Researcher: The target is the tRNA-binding domain of methionine–tRNA ligase from Enterococcus faecalis. Its sequence is: DFDKVELKVAEVIDCKKVKGADKLLQFRLDAGDENHRQILSGIAEFYPDPAALIGKKVVIVANLKPRKMRGQISQGMILSAESPEGKLQIVEAPKEMPNGAGIA

The starting binder is an antibody Fv: VH: EVQLVESGGGLVQPGGSLRLSCAASGFTFSEHEMHWVRQAPGKGLEWVSAIDEDGSEIYYADSVKGRFTISRDNSKNTLYLQMNSLRAEDTAVYYCARMYVNEKRYRMFIDVWGQGTLVTVSS VL: DIQMTQSPSSLSASVGDRVTITCQASQDIMTFLNWYQQKPGKAPKLLIYDASKLETGVPSRFSGSGSGTDFTFTISSLQPEDIATYYCQQDQIIPYTFGQGTKVEIK

Where is the site?

Modeller: It spans target strands and loops, mainly from Gln26 to Gln38 and from Ala62 to Gln75. Numbering is sequential along each chain, not an antibody scheme. Binder residues are marked heavy or light, and all others are the target's. Every structure and outcome here is a prediction, with no measurement behind it.

Researcher: Heavy Glu33 in CDR-H1 forms a salt bridge with Lys68. Heavy Tyr106 in CDR-H3 lies against Arg37, Ala62 and Asn63, with hydrogen bonds to Ala62 and Gln75. Does heavy E33I/Y106R make a weaker binder?

Modeller: Yes, a much weaker one is predicted. No reliable pose emerges, so the contacts cannot explain it, and neither change can be blamed alone.

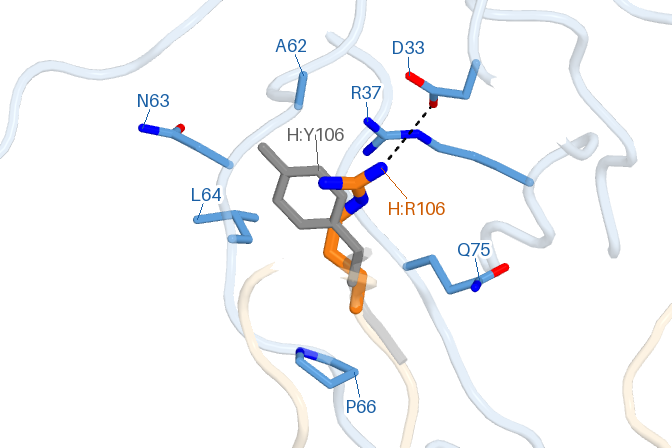
Heavy Y106R near Arg37, Ala62 and Asn63, with the old side chain gray, the new one orange and target residues blue. Dashes in these pictures mark polar contacts in a single prediction; only those that persist from model to model count as bonds in the text.

Researcher: At those same positions, how would you describe the impact of heavy E33S/Y106R?

Modeller: Negative, the prediction says. The serine hardly reaches Lys68, which also loses contacts with the light chain. The arginine pairs with Asp33 but sits near the like-charged Arg37. The lost salt bridge and the repulsion may both contribute.

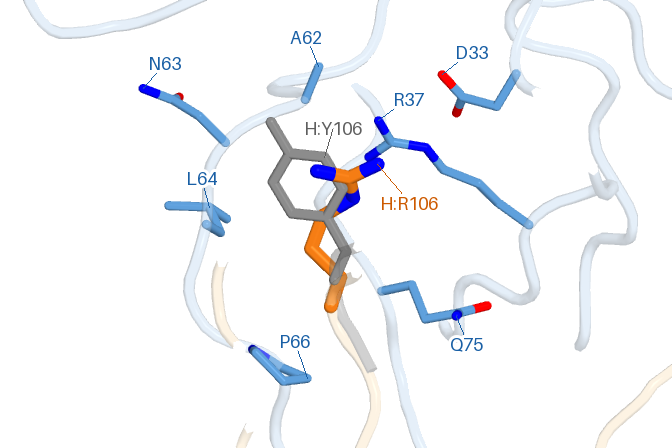
Heavy Y106R with Asp33, Arg37 and Gln75.

Researcher: Light Tyr96 in CDR-L3 packs against Lys68 and hydrogen-bonds to it. Would light Y96R hurt the grip?

Modeller: Yes, it is expected to weaken binding. The arginine bonds to the Gly71 backbone instead, and light Ile94 loses touch with Lys68. A positive charge probably suits the lysine's surroundings poorly.

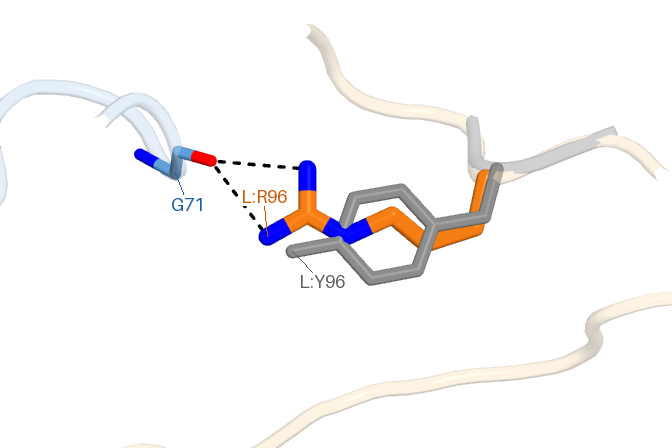
Light Y96R by Gly71, with the old binder overlaid on the new pose.

Researcher: Heavy Arg105 in CDR-H3 has a salt bridge to Glu34. Does heavy R105T weaken binding?

Modeller: Not weaker; it is predicted to be stronger, and becomes the parent sequence. The threonine only grazes Gln75, so the contacts don't explain the gain. Perhaps the bridge was worth little, since light Lys53 also pairs with Glu34.

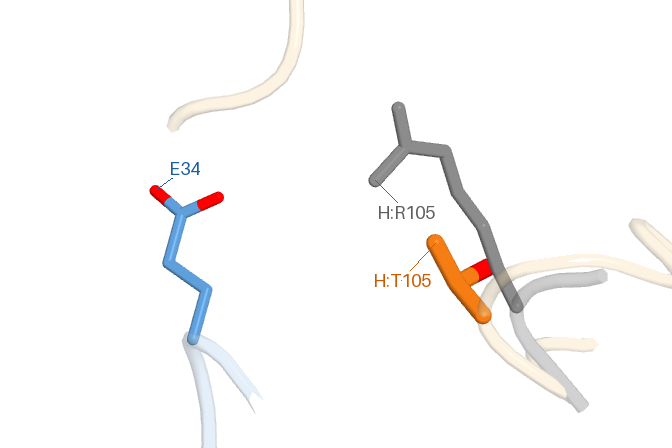
Heavy R105T beside Glu34.

Researcher: Light Ile93 in CDR-L3 rests on Gln72. What is the impact of light I93V?

Modeller: Negligible, as modelled, so the parent sequence stays. Valine keeps the contact, suggesting the extra carbon adds little.

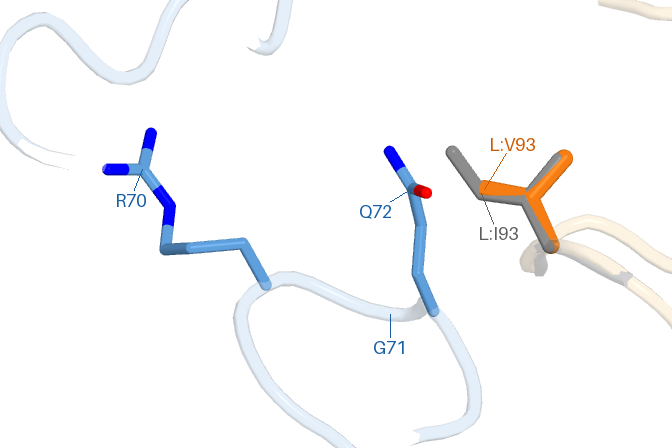
Light I93V near Gly71 and Gln72.

Researcher: Would heavy E33W, replacing the glutamate paired with Lys68, hurt the grip?

Modeller: Yes, weaker binding is predicted. Tryptophan lies against Lys68, while light Ile94 loses that contact. This change stands alone, and it suggests that bulk cannot replace the negative charge.

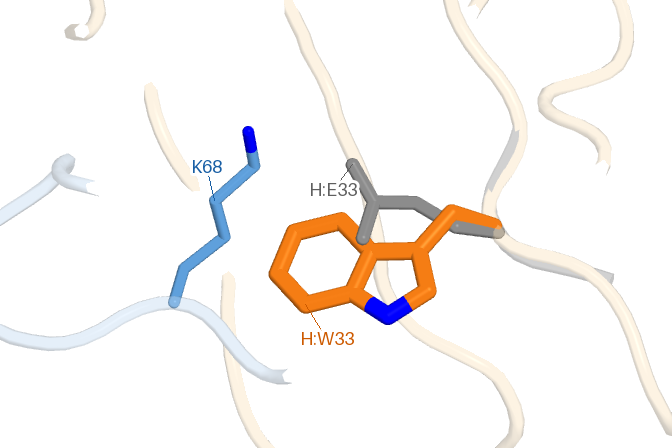
Heavy E33W beside Lys68.

Researcher: Light Thr31 in CDR-L1 touches Asn35. Is light T31N a weaker binder?

Modeller: Not weaker, just equivalent in the prediction. Asparagine also touches Asn35, so either small polar residue seems to serve.

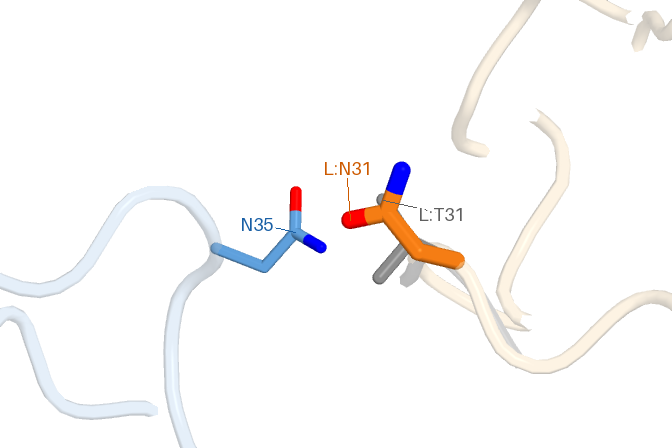
Light T31N next to Asn35.

Researcher: Light Met30 in CDR-L1 lies across Arg28, His36 and Gln38. How would you describe light M30L?

Modeller: Its computed effect is negligible. Leucine keeps only Arg28, which suggests that the methionine's longer reach contributes little.

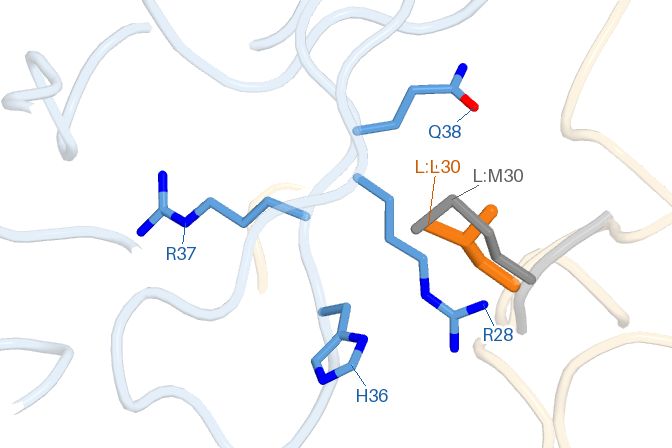
Light M30L with Arg28, His36 and Gln38.

Researcher: Nearby, light Phe32 contacts Gln38, Ile73 and Gln75. Would light F32L loosen the hold?

Modeller: Yes, it is predicted to. Leucine retains Ile73 but loses the glutamines. A broad, flat ring probably covers this patch better than a shorter, branched side chain.

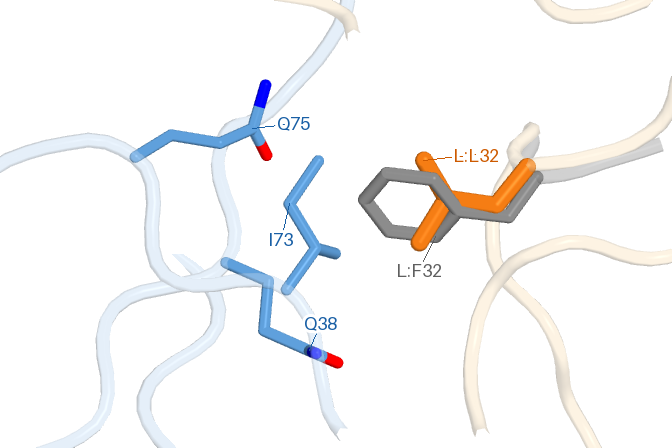
Light F32L with Gln38, Ile73 and Gln75.

Researcher: Heavy Met99 in CDR-H3 just brushes Lys68. Light Ile94 in CDR-L3 touches Lys68 and Gly71, with a backbone hydrogen bond to the glycine. Does heavy M99E with light I94F weaken binding?

Modeller: No, it is predicted to strengthen it, and both changes enter the parent sequence. The glutamate adds a salt bridge to Lys68, and the phenylalanine keeps the packing and backbone bond at Gly71. The added charge pairing is a plausible reason, but neither change is isolated.

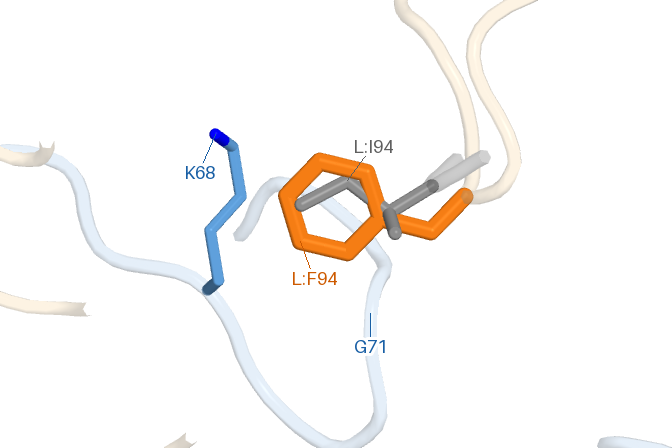
Light I94F with Lys68 and Gly71.

Researcher: With light Phe94 now against Gly71, what is the impact of light F94M?

Modeller: Negligible, by prediction. Methionine preserves both interactions with Gly71, although light Gln92 loses a backbone bond to Ile73. The aromatic ring appears dispensable.

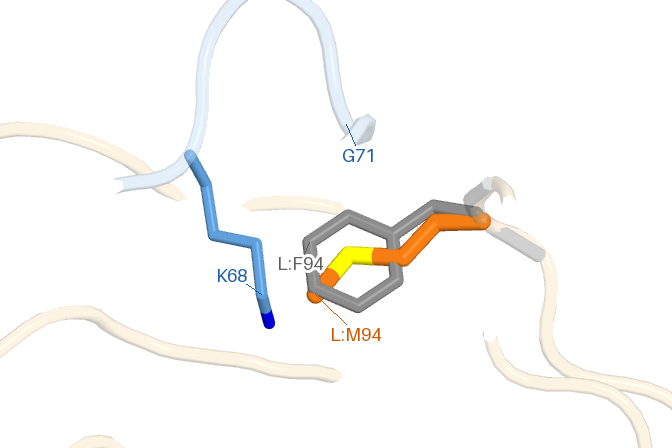
Light F94M near Lys68 and Gly71.

Researcher: Would light F94D, at that same Gly71 contact, hurt the grip?

Modeller: Yes, binding is expected to weaken. Aspartate holds Gly71 and even forms a salt bridge to Lys68, while heavy Met108 loses contact with the lysine. With heavy Glu33 and heavy Glu99 already there, another acid may crowd like charges without repaying the cost of shedding its water.

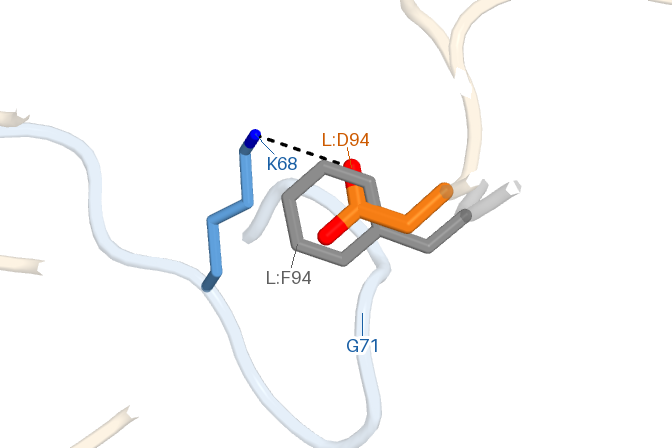
Light F94D with Lys68 and Gly71.

Researcher: Light Ile93 still rests on Gln72. Does light I93L make a weaker binder?

Modeller: It is modelled as equivalent. Leucine keeps Gln72, though the backbone bond from light Gln92 to Ile73 disappears. As with valine, the exact aliphatic shape seems unimportant.

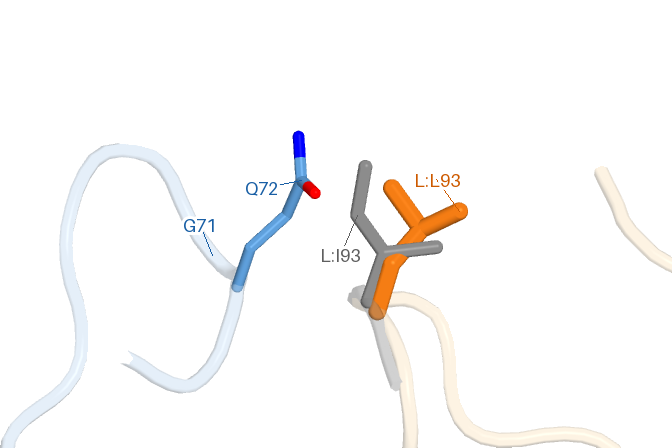
Light I93L by Gly71 and Gln72.

Researcher: Heavy Met108 in CDR-H3 packs against Pro66, Lys68 and Ile73. How would you describe heavy M108P?

Modeller: Positive in the prediction, and it joins the parent sequence. Proline keeps Pro66 and Ile73 as the surrounding contacts rearrange. Heavy Tyr59 now meets Lys68, and heavy Thr105 touches Asp33 and takes over the backbone bond to Gln75 from heavy Tyr106. Contacts with Lys65 and His36 from the same loop are lost. Proline restricts the backbone, so it may steady a favorable loop shape.

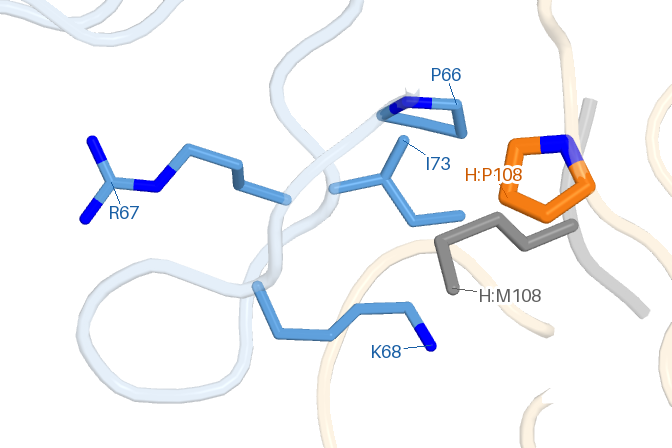
Heavy M108P with Pro66, Lys68 and Ile73.

Researcher: Heavy Glu53 in CDR-H2 lies against Lys65 and forms a salt bridge with it. Would heavy E53D hurt the grip?

Modeller: No, predicted binding holds steady. The shorter aspartate gives up the packing but keeps the bridge, so side-chain length seems to matter little.

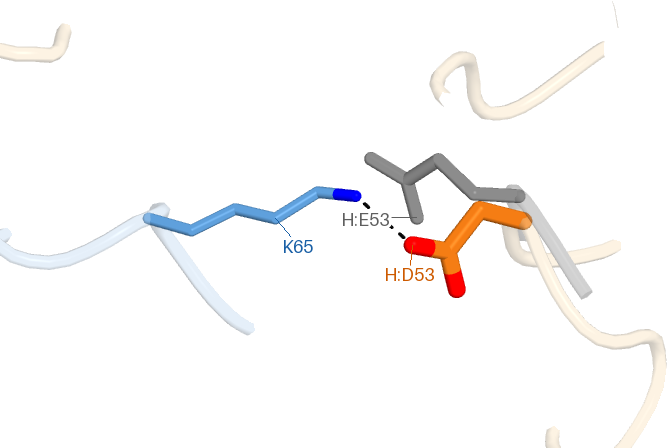
Heavy E53D beside Lys65.

Researcher: Heavy Tyr106 now lies on Asn63 and Pro66. Is heavy Y106F weaker?

Modeller: Not weaker, just equivalent as computed. Phenylalanine keeps Asn63 and loses Pro66. The hydroxyl appears unnecessary in this arrangement of the loop.

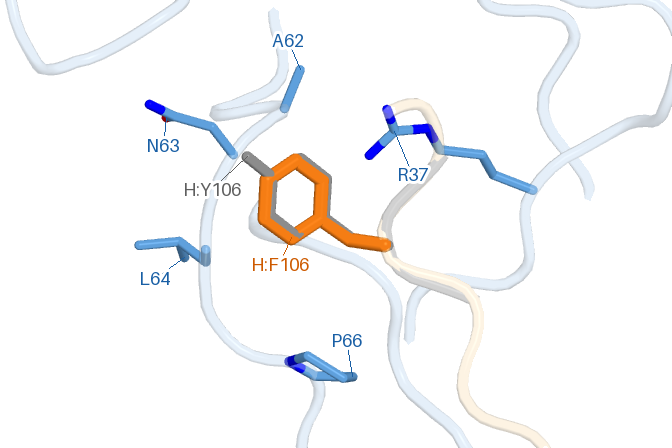
Heavy Y106F near Asn63 and Pro66.

Researcher: Heavy Glu33 pairs with Lys68, and heavy Pro108 sits against Pro66 and Ile73. What is the impact of heavy E33L/P108L?

Modeller: Strongly negative, as predicted. Both leucines touch Lys68, and heavy Leu108 also contacts Pro66, Arg67 and Ile73. However, the salt bridge from heavy position 33 is gone, as are the heavy Tyr59 and heavy Thr105 contacts that came with proline. Lost charge pairing and a looser loop could both be responsible.

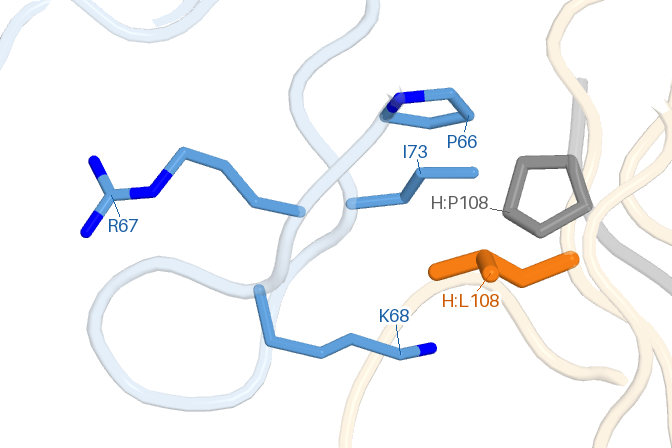
Heavy P108L with Pro66, Arg67, Lys68 and Ile73.

Researcher: Light Asp50 in CDR-L2 touches Asn35 and hydrogen-bonds to it. Would light D50Y hurt the grip, together with heavy P108K at the Pro66 and Ile73 patch?

Modeller: Yes, binding is expected to weaken greatly. The lysine keeps that patch but brings positive charge near Lys68, and the contacts gained with proline vanish again. The tyrosine trades hydrogen bonds with Asn35 for bonds to Gln75 and the His36 backbone. Repulsion is a reasonable suspect, though the changes cannot be separated.

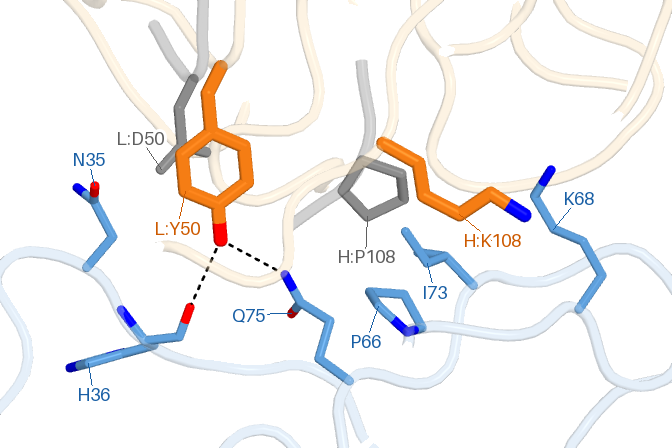
Heavy P108K and light D50Y with Asn35, His36, Pro66, Lys68, Ile73 and Gln75.

Researcher: Which design is best overall?

Modeller: The one carrying heavy M99E/R105T/M108P and light I94F. It has a confidently modelled interface and is predicted to bind far better than the start. Its sequence is: VH: EVQLVESGGGLVQPGGSLRLSCAASGFTFSEHEMHWVRQAPGKGLEWVSAIDEDGSEIYYADSVKGRFTISRDNSKNTLYLQMNSLRAEDTAVYYCAREYVNEKTYRPFIDVWGQGTLVTVSS VL: DIQMTQSPSSLSASVGDRVTITCQASQDIMTFLNWYQQKPGKAPKLLIYDASKLETGVPSRFSGSGSGTDFTFTISSLQPEDIATYYCQQDQIFPYTFGQGTKVEIK

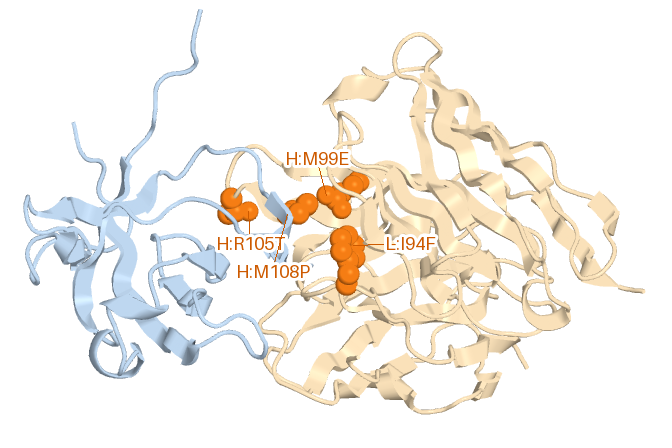
The final complex, with the target pale blue, the binder pale orange and side chains that differ from the start as orange spheres.

Researcher: What does this target want from a binder?

Modeller: The predictions favor an acidic setting for Lys68, supplied by heavy Glu33 and heavy Glu99, though the latter only appears alongside another change. They favor proline at heavy 108 against Pro66 and Ile73, threonine over arginine at heavy 105, and the ring of light Phe32 over Gln38 and Ile73. Light 94 suits phenylalanine or methionine, with its backbone bonded to Gly71.

There is more latitude elsewhere. Heavy 53 takes either acid opposite Lys65, heavy 106 takes tyrosine or phenylalanine, light 30 and light 93 accept similar nonpolar residues, and light 31 accepts threonine or asparagine.

The predictions argue against removing the charge at heavy 33, replacing light Tyr96 with arginine, or otherwise placing positive charge near Lys68. They also disfavor aspartate at light 94, so an extra salt bridge is not automatically a gain.